# Shaping a nanobody against a reverse transcriptase-like protein

The target is a reverse transcriptase-like protein from an Actinomycetes bacterium.

Target sequence: MEVDLCRLLRQAPARPDRQPVVVVVRLFTDGGARGNPGPAAYAYVLEREDGEVLASEGRAIGVATNNVAEYSGLVEGLRKAIELGLTHVELVSDSELMVKQMRGEYRVKNEGLKELFLEASRLARTVGTVEYRHVRREQNKLADQLVNDALDAAE

Starting nanobody, numbered sequentially: QVQLQESGGGLVQAGGSLRLSCAASGTTISNYAMGWYRQAPGKQREWVAGILTDGNTSYADFVKGRFTISRDNAKNTVFLQMNSLKPEDTAVYYCNRFRAMNFEPLDPWGKGTQVTVSS

The two are predicted to dock like this:
């Protein structure tokens, strides 16, 4: 019943031309502080696979740690993804710690980060499908520039 | 069909200026990060300058203070103002859309415009 049923269902009145390929949108995030803690900012960029930028933001957040800034970018990026109605997002970050924590590979022990981690997890479930990929800093250049621009603008 | 057409190159003496233009069709440049690249004979193509969707600009170290990227979204056109030109700036110059992640250029390329700086 497995393979033959699948072939029979393909002959049903379903409209395959109305089932487009799921377009994966990449969510690039970054965060940093000048000092740890120090003046901090986050950024996110939502980019389609063809390079179109759907949304981006860099924002100063006052004095925070590097890890708080990183999670802030993730939280705000996921909120924007939900606002845009995206349901499948690949998160790209140069924070190996955050990526492993969001994959469930590392525990979040810090109480200040735990609240951000729980909010990011809730937002990711609201999106639907969120995949997490760690990249080197050279592969996250626009998000990094937006963080630096936000810090420079705040002094 | 995305098409990019660069213009404004030419022969100029060291210390001179040129303004390059890049007209785009088949794409809306305001939705993309746009950049200029150059390639000298026998060398690899190198990124020169970029302008992001929020209007922020970025420059390779070897052109900082001398070159200015800008764009006119209504005309779907990108510009590169090149001042204080040096013989080392001699190359074919291309505009392109680039990926936010790593400044990787997207297909297609235009034909480019030759800039020749004499000493």
């Amino acid at each position: 019943m497995e393979v033959d049923l699948c072939r029979l269902l393909r002959q049903a009145p379903a409209r395959p031309d109305r089932q487009p390929v799921v377009v994966v949108v990449r969510l690039f995030t970054d965060g940093g502080a000048r000092g740890n803690p120090g003046p901090a900012a986050y950024a996110y960029v939502l980019e389609r696979e063809d390079g179109e930028v759907l949304a981006s933001e860099g924002r100063a957040i006052g004095v925070a740690t590097n890890n708080v800034a990183e999670y802030s970018g993730l939280v705000e990026g996921l909120r924007k993804a939900i606002e845009l109605g995206l349901t499948h997002v690949e998160l790209v970050s140069d924070s190996e710690l955050m990526v492993k924590q969001m994959r469930g590979e590392y525990r979040v022990k810090n109480e200040g980060l735990k609240e951000l981690f729980l909010e990011a997890s809730r937002l990711a479930r609201t999106v639907g499908t969120v995949e997490y990929r760690h990249v080197r800093r050279e592969q996250n250049k626009l998000a990094d520039q937006l963080v630096n621009d936000a810090l420079d603008a705040a002094e | 069909q995305v098409q990019l057409q660069e213009s404004g190159g030419g022969l100029v003496q060291a210390g001179g200026s040129l303004r390059l233009s890049c007209a785009a069709s088949g794409t809306t440049i305001s939705n993309y990060a746009m950049g200029w690249y150059r390639q000298a004979p026998g060398k690899q193509r190198e990124w020169v300058a970029g302008i992001l969707t929020d209007g922020n600009t970025s420059y390779a170290d070897f052109v900082k203070g001398r070159f200015t990227i800008s764009r006119d979204n209504a005309k779907n056109t990108v510009f590169l103002q090149m001042n204080s030109l040096k013989p080392e700036d001699t190359a074919v110059y291309y505009c392109n859309r680039f990926r936010a992640m790593n400044f990787e250029p997207l297909d297609p390329w235009g034909k480019g415009t030759q800039v020749t700086v004499s000493s």

All structures here are computer models, and the effects on binding are predicted from them rather than measured.

## The CDR3 tip and neighboring loops

Round 1 makes two CDR3 swaps, R99Q and M101W, and comes out far behind the starting design in the prediction. Originally, binder R99 hydrogen-bonds to the backbone of target E49, despite the like charge of target R26 nearby, while binder M101 rests against target F28 and Q139. The variant cannot be placed reliably, so its contacts are unknown.

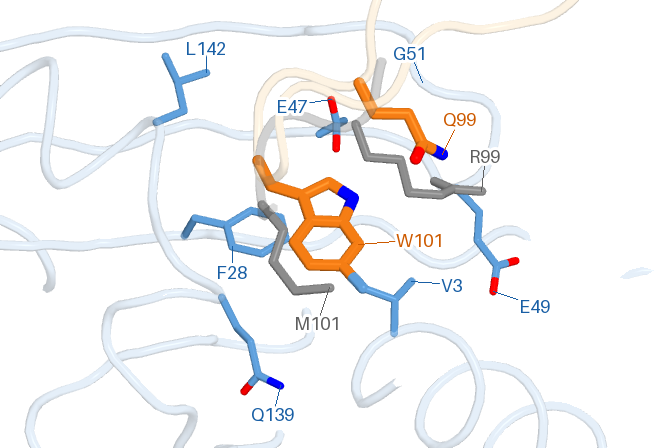
R99Q and M101W near target F28, E49 and Q139, with old side chains gray, new ones orange and target residues blue. Only one of the repeated predictions is pictured each time, with dashes for its possible hydrogen bonds; a bond that most other predictions lack is treated as absent in the text.

Round 2 pairs R99Y with N102K and lands behind the start. Binder N102 only grazes target E138, Q139 and K141, and no dependable pose shows what lysine does there. Both losses so far remove R99, but neither tests that alone.

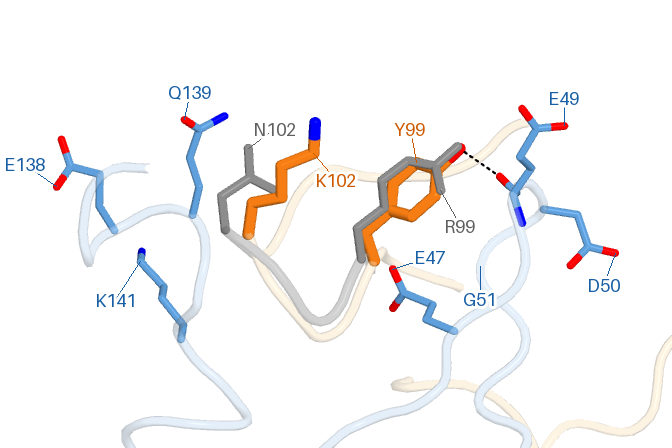
R99Y and N102K near target E49, E138, Q139 and K141.

In round 3, Y32L in CDR1 and T53W in CDR2 put the design far behind. Binder Y32 lies against target G51 and E52, and binder T53 against target V53. Losing a flat ring or adding a bulky one could spoil this fit, but the new pose is too uncertain to tell.

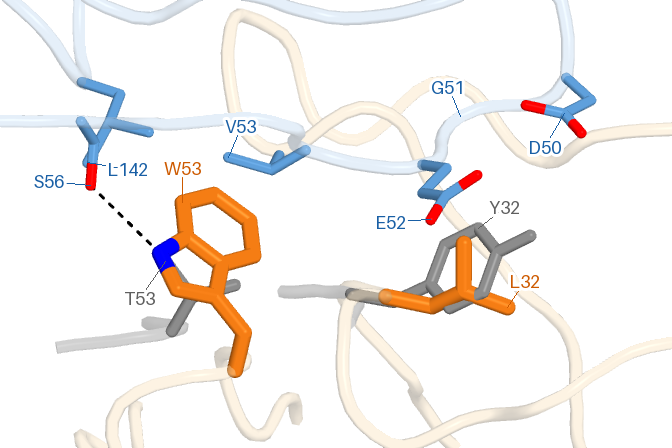
Y32L and T53W near target G51, E52 and V53.

Round 4, A100E with M101I, also comes out far behind. Binder A100 nestles against target V45 and L142, and its backbone hydrogen-bonds to target E47 and L142. No reliable pose emerges, though glutamate plausibly suits neither the hydrophobic neighbors nor the acidic one.

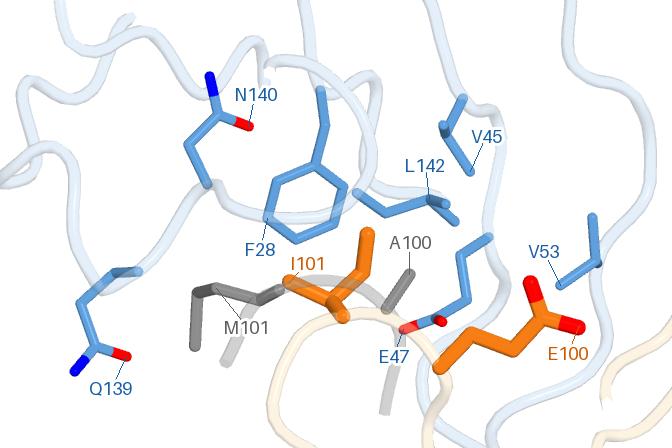
A100E and M101I near target F28, V45, E47 and L142.

Round 5 tests A100I alone, and the prediction puts it behind. Alanine's fit against target V45 and L142 gives way to an uncertain placement. Isoleucine is hydrophobic too, so size is the likelier problem.

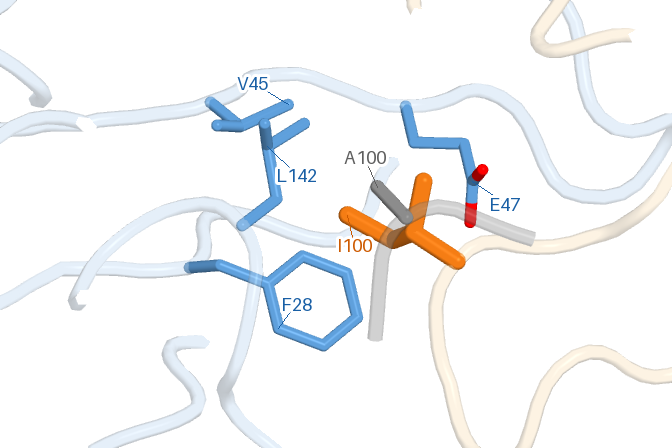
A100I among target F28, V45, E47 and L142.

With M101Y and N102Y, round 6 falls far behind. Two large rings enter the turn beside target F28 and Q139, and the model finds no convincing arrangement. Crowding is one possible cause.

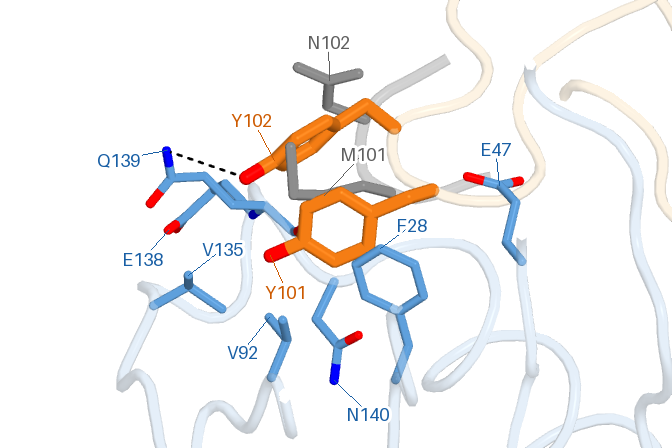
M101Y and N102Y near target F28, E138, Q139 and N140.

Round 7 tests M101S alone and comes out ahead, becoming the running best. The pose shifts: serine gives up methionine's contact with target Q139 but still meets F28, keeps the backbone bonds to N140 and K141, and adds hydrogen bonds to E47. A small polar residue may let this turn settle more comfortably.

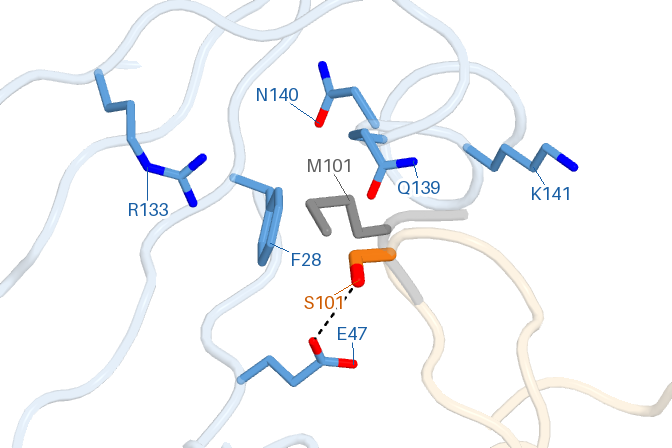
M101S beside target F28, E47, N140 and K141.

## The acidic patch

Round 8 brings N31R in CDR1 and D54N in CDR2; the pair comes out ahead and is kept. Binder R31 replaces a hydrogen bond to target E52 with a salt bridge and preserves the backbone bond to target V53. Binder residue 54 skims target L146 either way, and binder S101 loses its bonds to target E47. Charge pairing is a reasonable explanation, though neither swap is isolated.

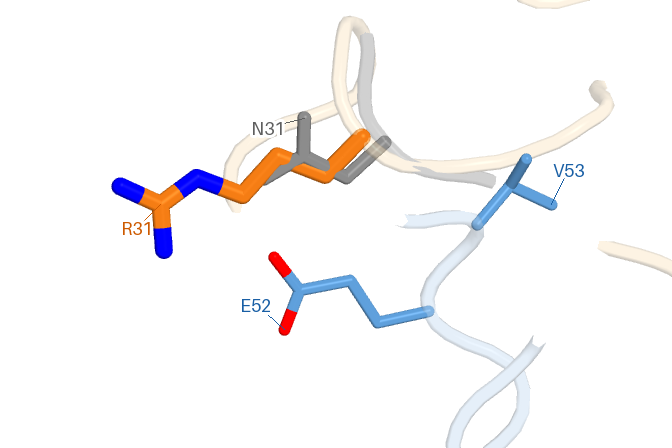
N31R beside target E52 and V53.

In round 9, the CDR3 swaps A100T and L106Y come out far ahead in the prediction and join the running best. Threonine keeps alanine's backbone bonds, trades contact with target F28 for V45, and offers its hydroxyl to target E47. Tyrosine settles against target G51, which leucine only brushed.

The pose also shifts, so that binder T53 and N54 hydrogen-bond to target V53 and S56, respectively, while binder R99 releases target E49. The gain could come from either swap or from this wider reseating.

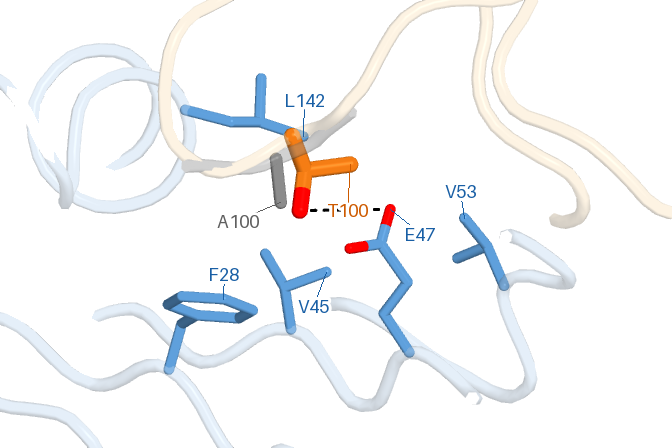
A100T among target F28, V45, E47 and L142.

## The target helix and the loops around it

Round 10 changes CDR2 with N56Y and S58T, moves ahead, and is carried forward. Binder N56 had no lasting partner, whereas tyrosine lies along L146 and D149 of the target helix and hydrogen-bonds to D149. Binder residue 58 loses its own bond to D149. The ring may more than compensate by covering hydrophobic surface.

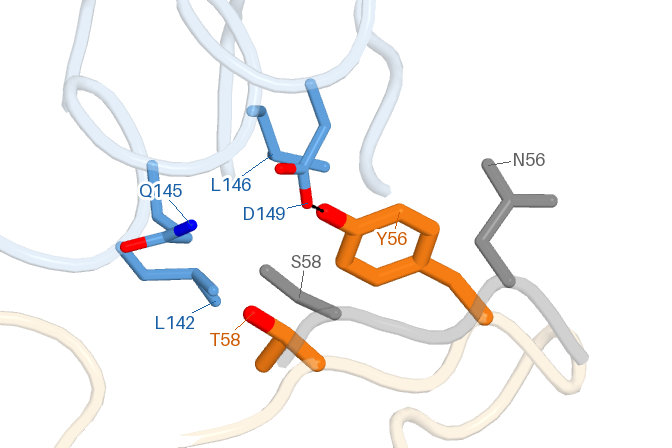
N56Y and S58T beside target Q145, L146 and D149.

S101P, in round 11, comes out far behind the running best. Proline still meets target F28, but its backbone bonds go to target K141 and L142 instead of N140 and K141, and binder T100 loses its backbone bond to L142. Proline has no amide hydrogen and restricts the backbone, which probably upsets this pairing. Contacts gained by binder R99 and N102 do not make up the difference.

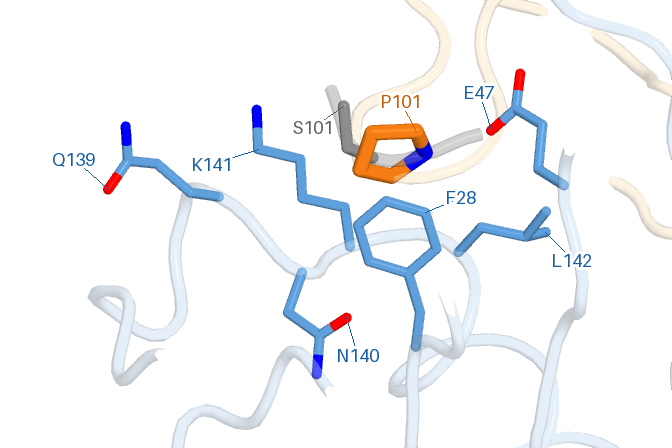
S101P beside target F28, N140, K141 and L142.

Round 12 combines Y56W with the reversal T100A and comes out ahead, giving a new running best. Tryptophan retains tyrosine's contacts with target L146 and D149, including the hydrogen bond. Alanine gives up the side-chain bond to target E47 and returns to F28.

Elsewhere, binder L52 and T58 now lean on target L146 and Q145, respectively, and the binder's framework K64 forms a salt bridge with target D152. A closer fit along the helix may explain the gain, and threonine at binder position 100 appears dispensable.

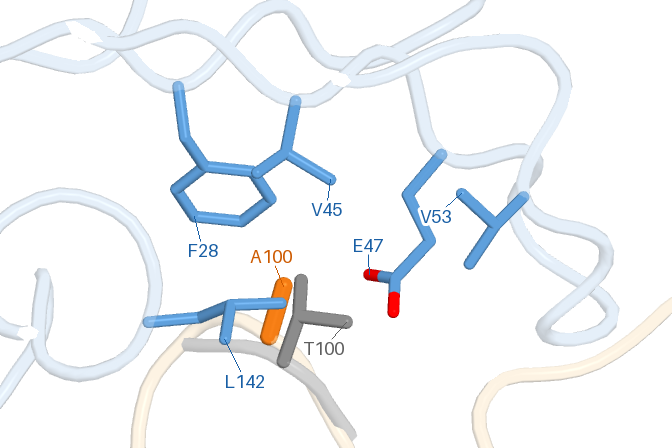
T100A among target F28, V45, E47 and L142.

Round 13 makes F98M and Y106W in CDR3, and the prediction places it far behind. Binder F98 rested on target L142, while methionine merely grazes target E47. Binder Y106 by now hydrogen-bonds to E47; tryptophan loses that bond while spreading over target E49, D50 and G51. The salt bridge from binder R31 to target E52 also goes, suggesting a disturbance beyond CDR3.

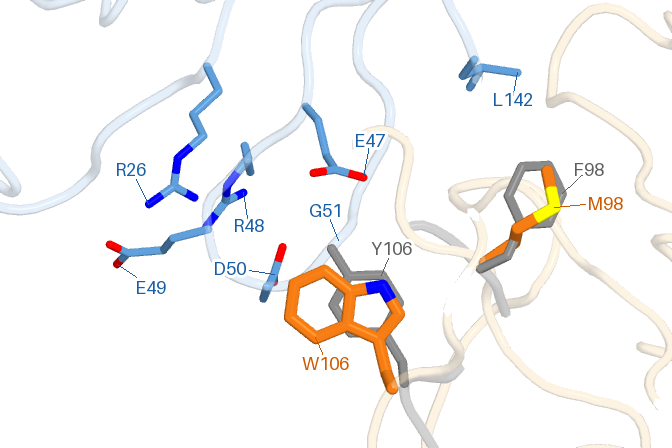
F98M and Y106W near target E47, E49, D50, G51 and L142.

A33G in CDR1 and T58D in CDR2 leave round 14 far behind. In the running best, binder T58 hydrogen-bonds to target Q145 and D149, and binder A33 hardly reaches target V53. The variant has no trustworthy pose, but aspartate could repel D149, and glycine could loosen CDR1.

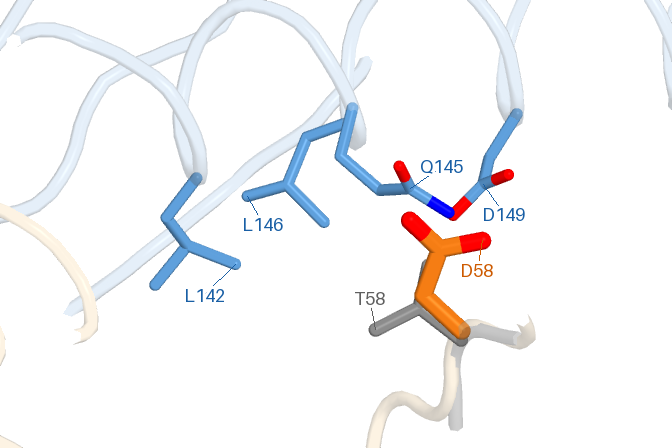
T58D, laid onto the earlier design's pose, near target Q145 and D149.

## Between the target's strands and helix

Round 15, Y32V with A33L in CDR1, comes out about level, so the running best stands. Valine retains little of tyrosine's contact with target G51 and E52, while leucine reaches target V53 and L142 more fully than alanine. Binder T53 and T58 also lose some contact. The gains and losses may simply cancel.

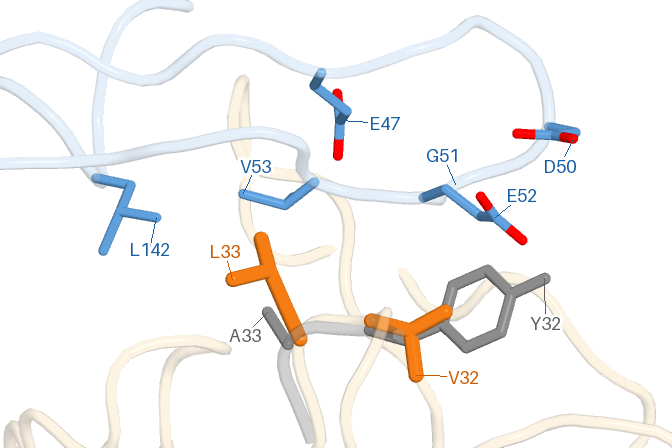
Y32V and A33L near target G51, E52, V53 and L142.

Round 16 tries T53E with A100L and falls behind. Glutamate exchanges threonine's hydrogen bond to target V53 for bonds to target S56. Leucine reaches target V45, E47 and V53 but leaves F28, and binder F98 loses its hold on target L142. Added bulk at position 100 may displace a useful neighbor, although T53E could also be responsible.

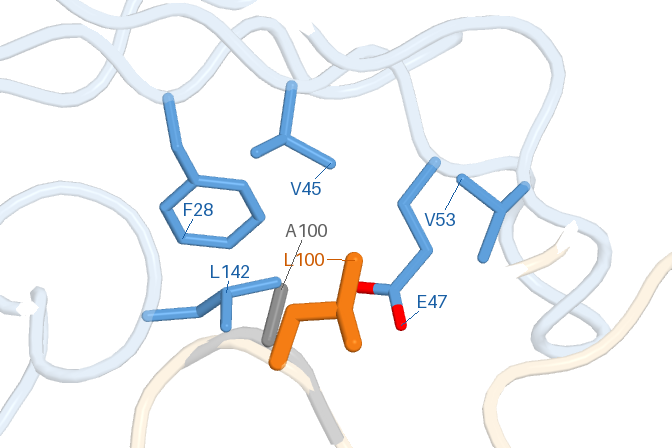
A100L among target F28, V45, E47, V53 and L142.

In round 17, F98I and F103Y in CDR3 come out far behind in the prediction. Both phenylalanines touched target L142; isoleucine finds no lasting partner, and tyrosine keeps only target K141. The pose shifts, separating binder T58 from target Q145 and binder K64 from target D152. As in round 13, uncovering L142 is a plausible cause, though F98 is never swapped alone.

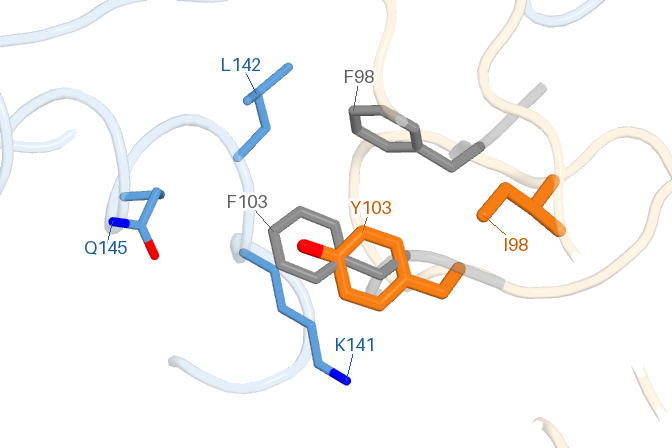
F98I and F103Y near target K141, L142 and Q145.

## The interface as a whole

The best design overall comes from round 12 and is far ahead of the start in the prediction. It carries N31R, D54N, N56W, S58T, M101S and L106Y.

Final sequence: QVQLQESGGGLVQAGGSLRLSCAASGTTISRYAMGWYRQAPGKQREWVAGILTNGWTTYADFVKGRFTISRDNAKNTVFLQMNSLKPEDTAVYYCNRFRASNFEPYDPWGKGTQVTVSS

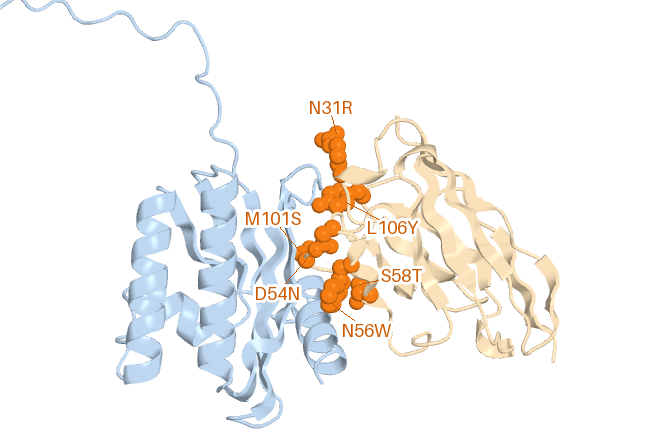
The whole final complex, with the target pale blue, the binder pale orange and side chains that differ from the start as orange spheres.

The predictions favor a compact CDR3 tip whose backbone pairs with target N140, K141 and L142. That means alanine or threonine at binder position 100 and serine at 101, the only improvement isolated by a single swap. Nearby, they favor phenylalanines at binder positions 98 and 103 to cover target L142, and tyrosine at 106 to reach target E47 and G51.

Along the helix, the favored designs put an aromatic hydrogen-bond donor at binder position 56, against target L146 and D149, and a small neutral hydroxyl side chain at 58. Positive charges complement the acidic surfaces: binder R31 meets target D50 and E52, and binder K64 meets target D149 and D152. These preferences rest on paired swaps and modelled contacts, so they are less certain.

The predictions argue against isoleucine at binder position 100 and proline at 101. More tentatively, they disfavor other bulky residues at that tip, acidic side chains facing target E47 or D149, and the loss of binder F98 or R99.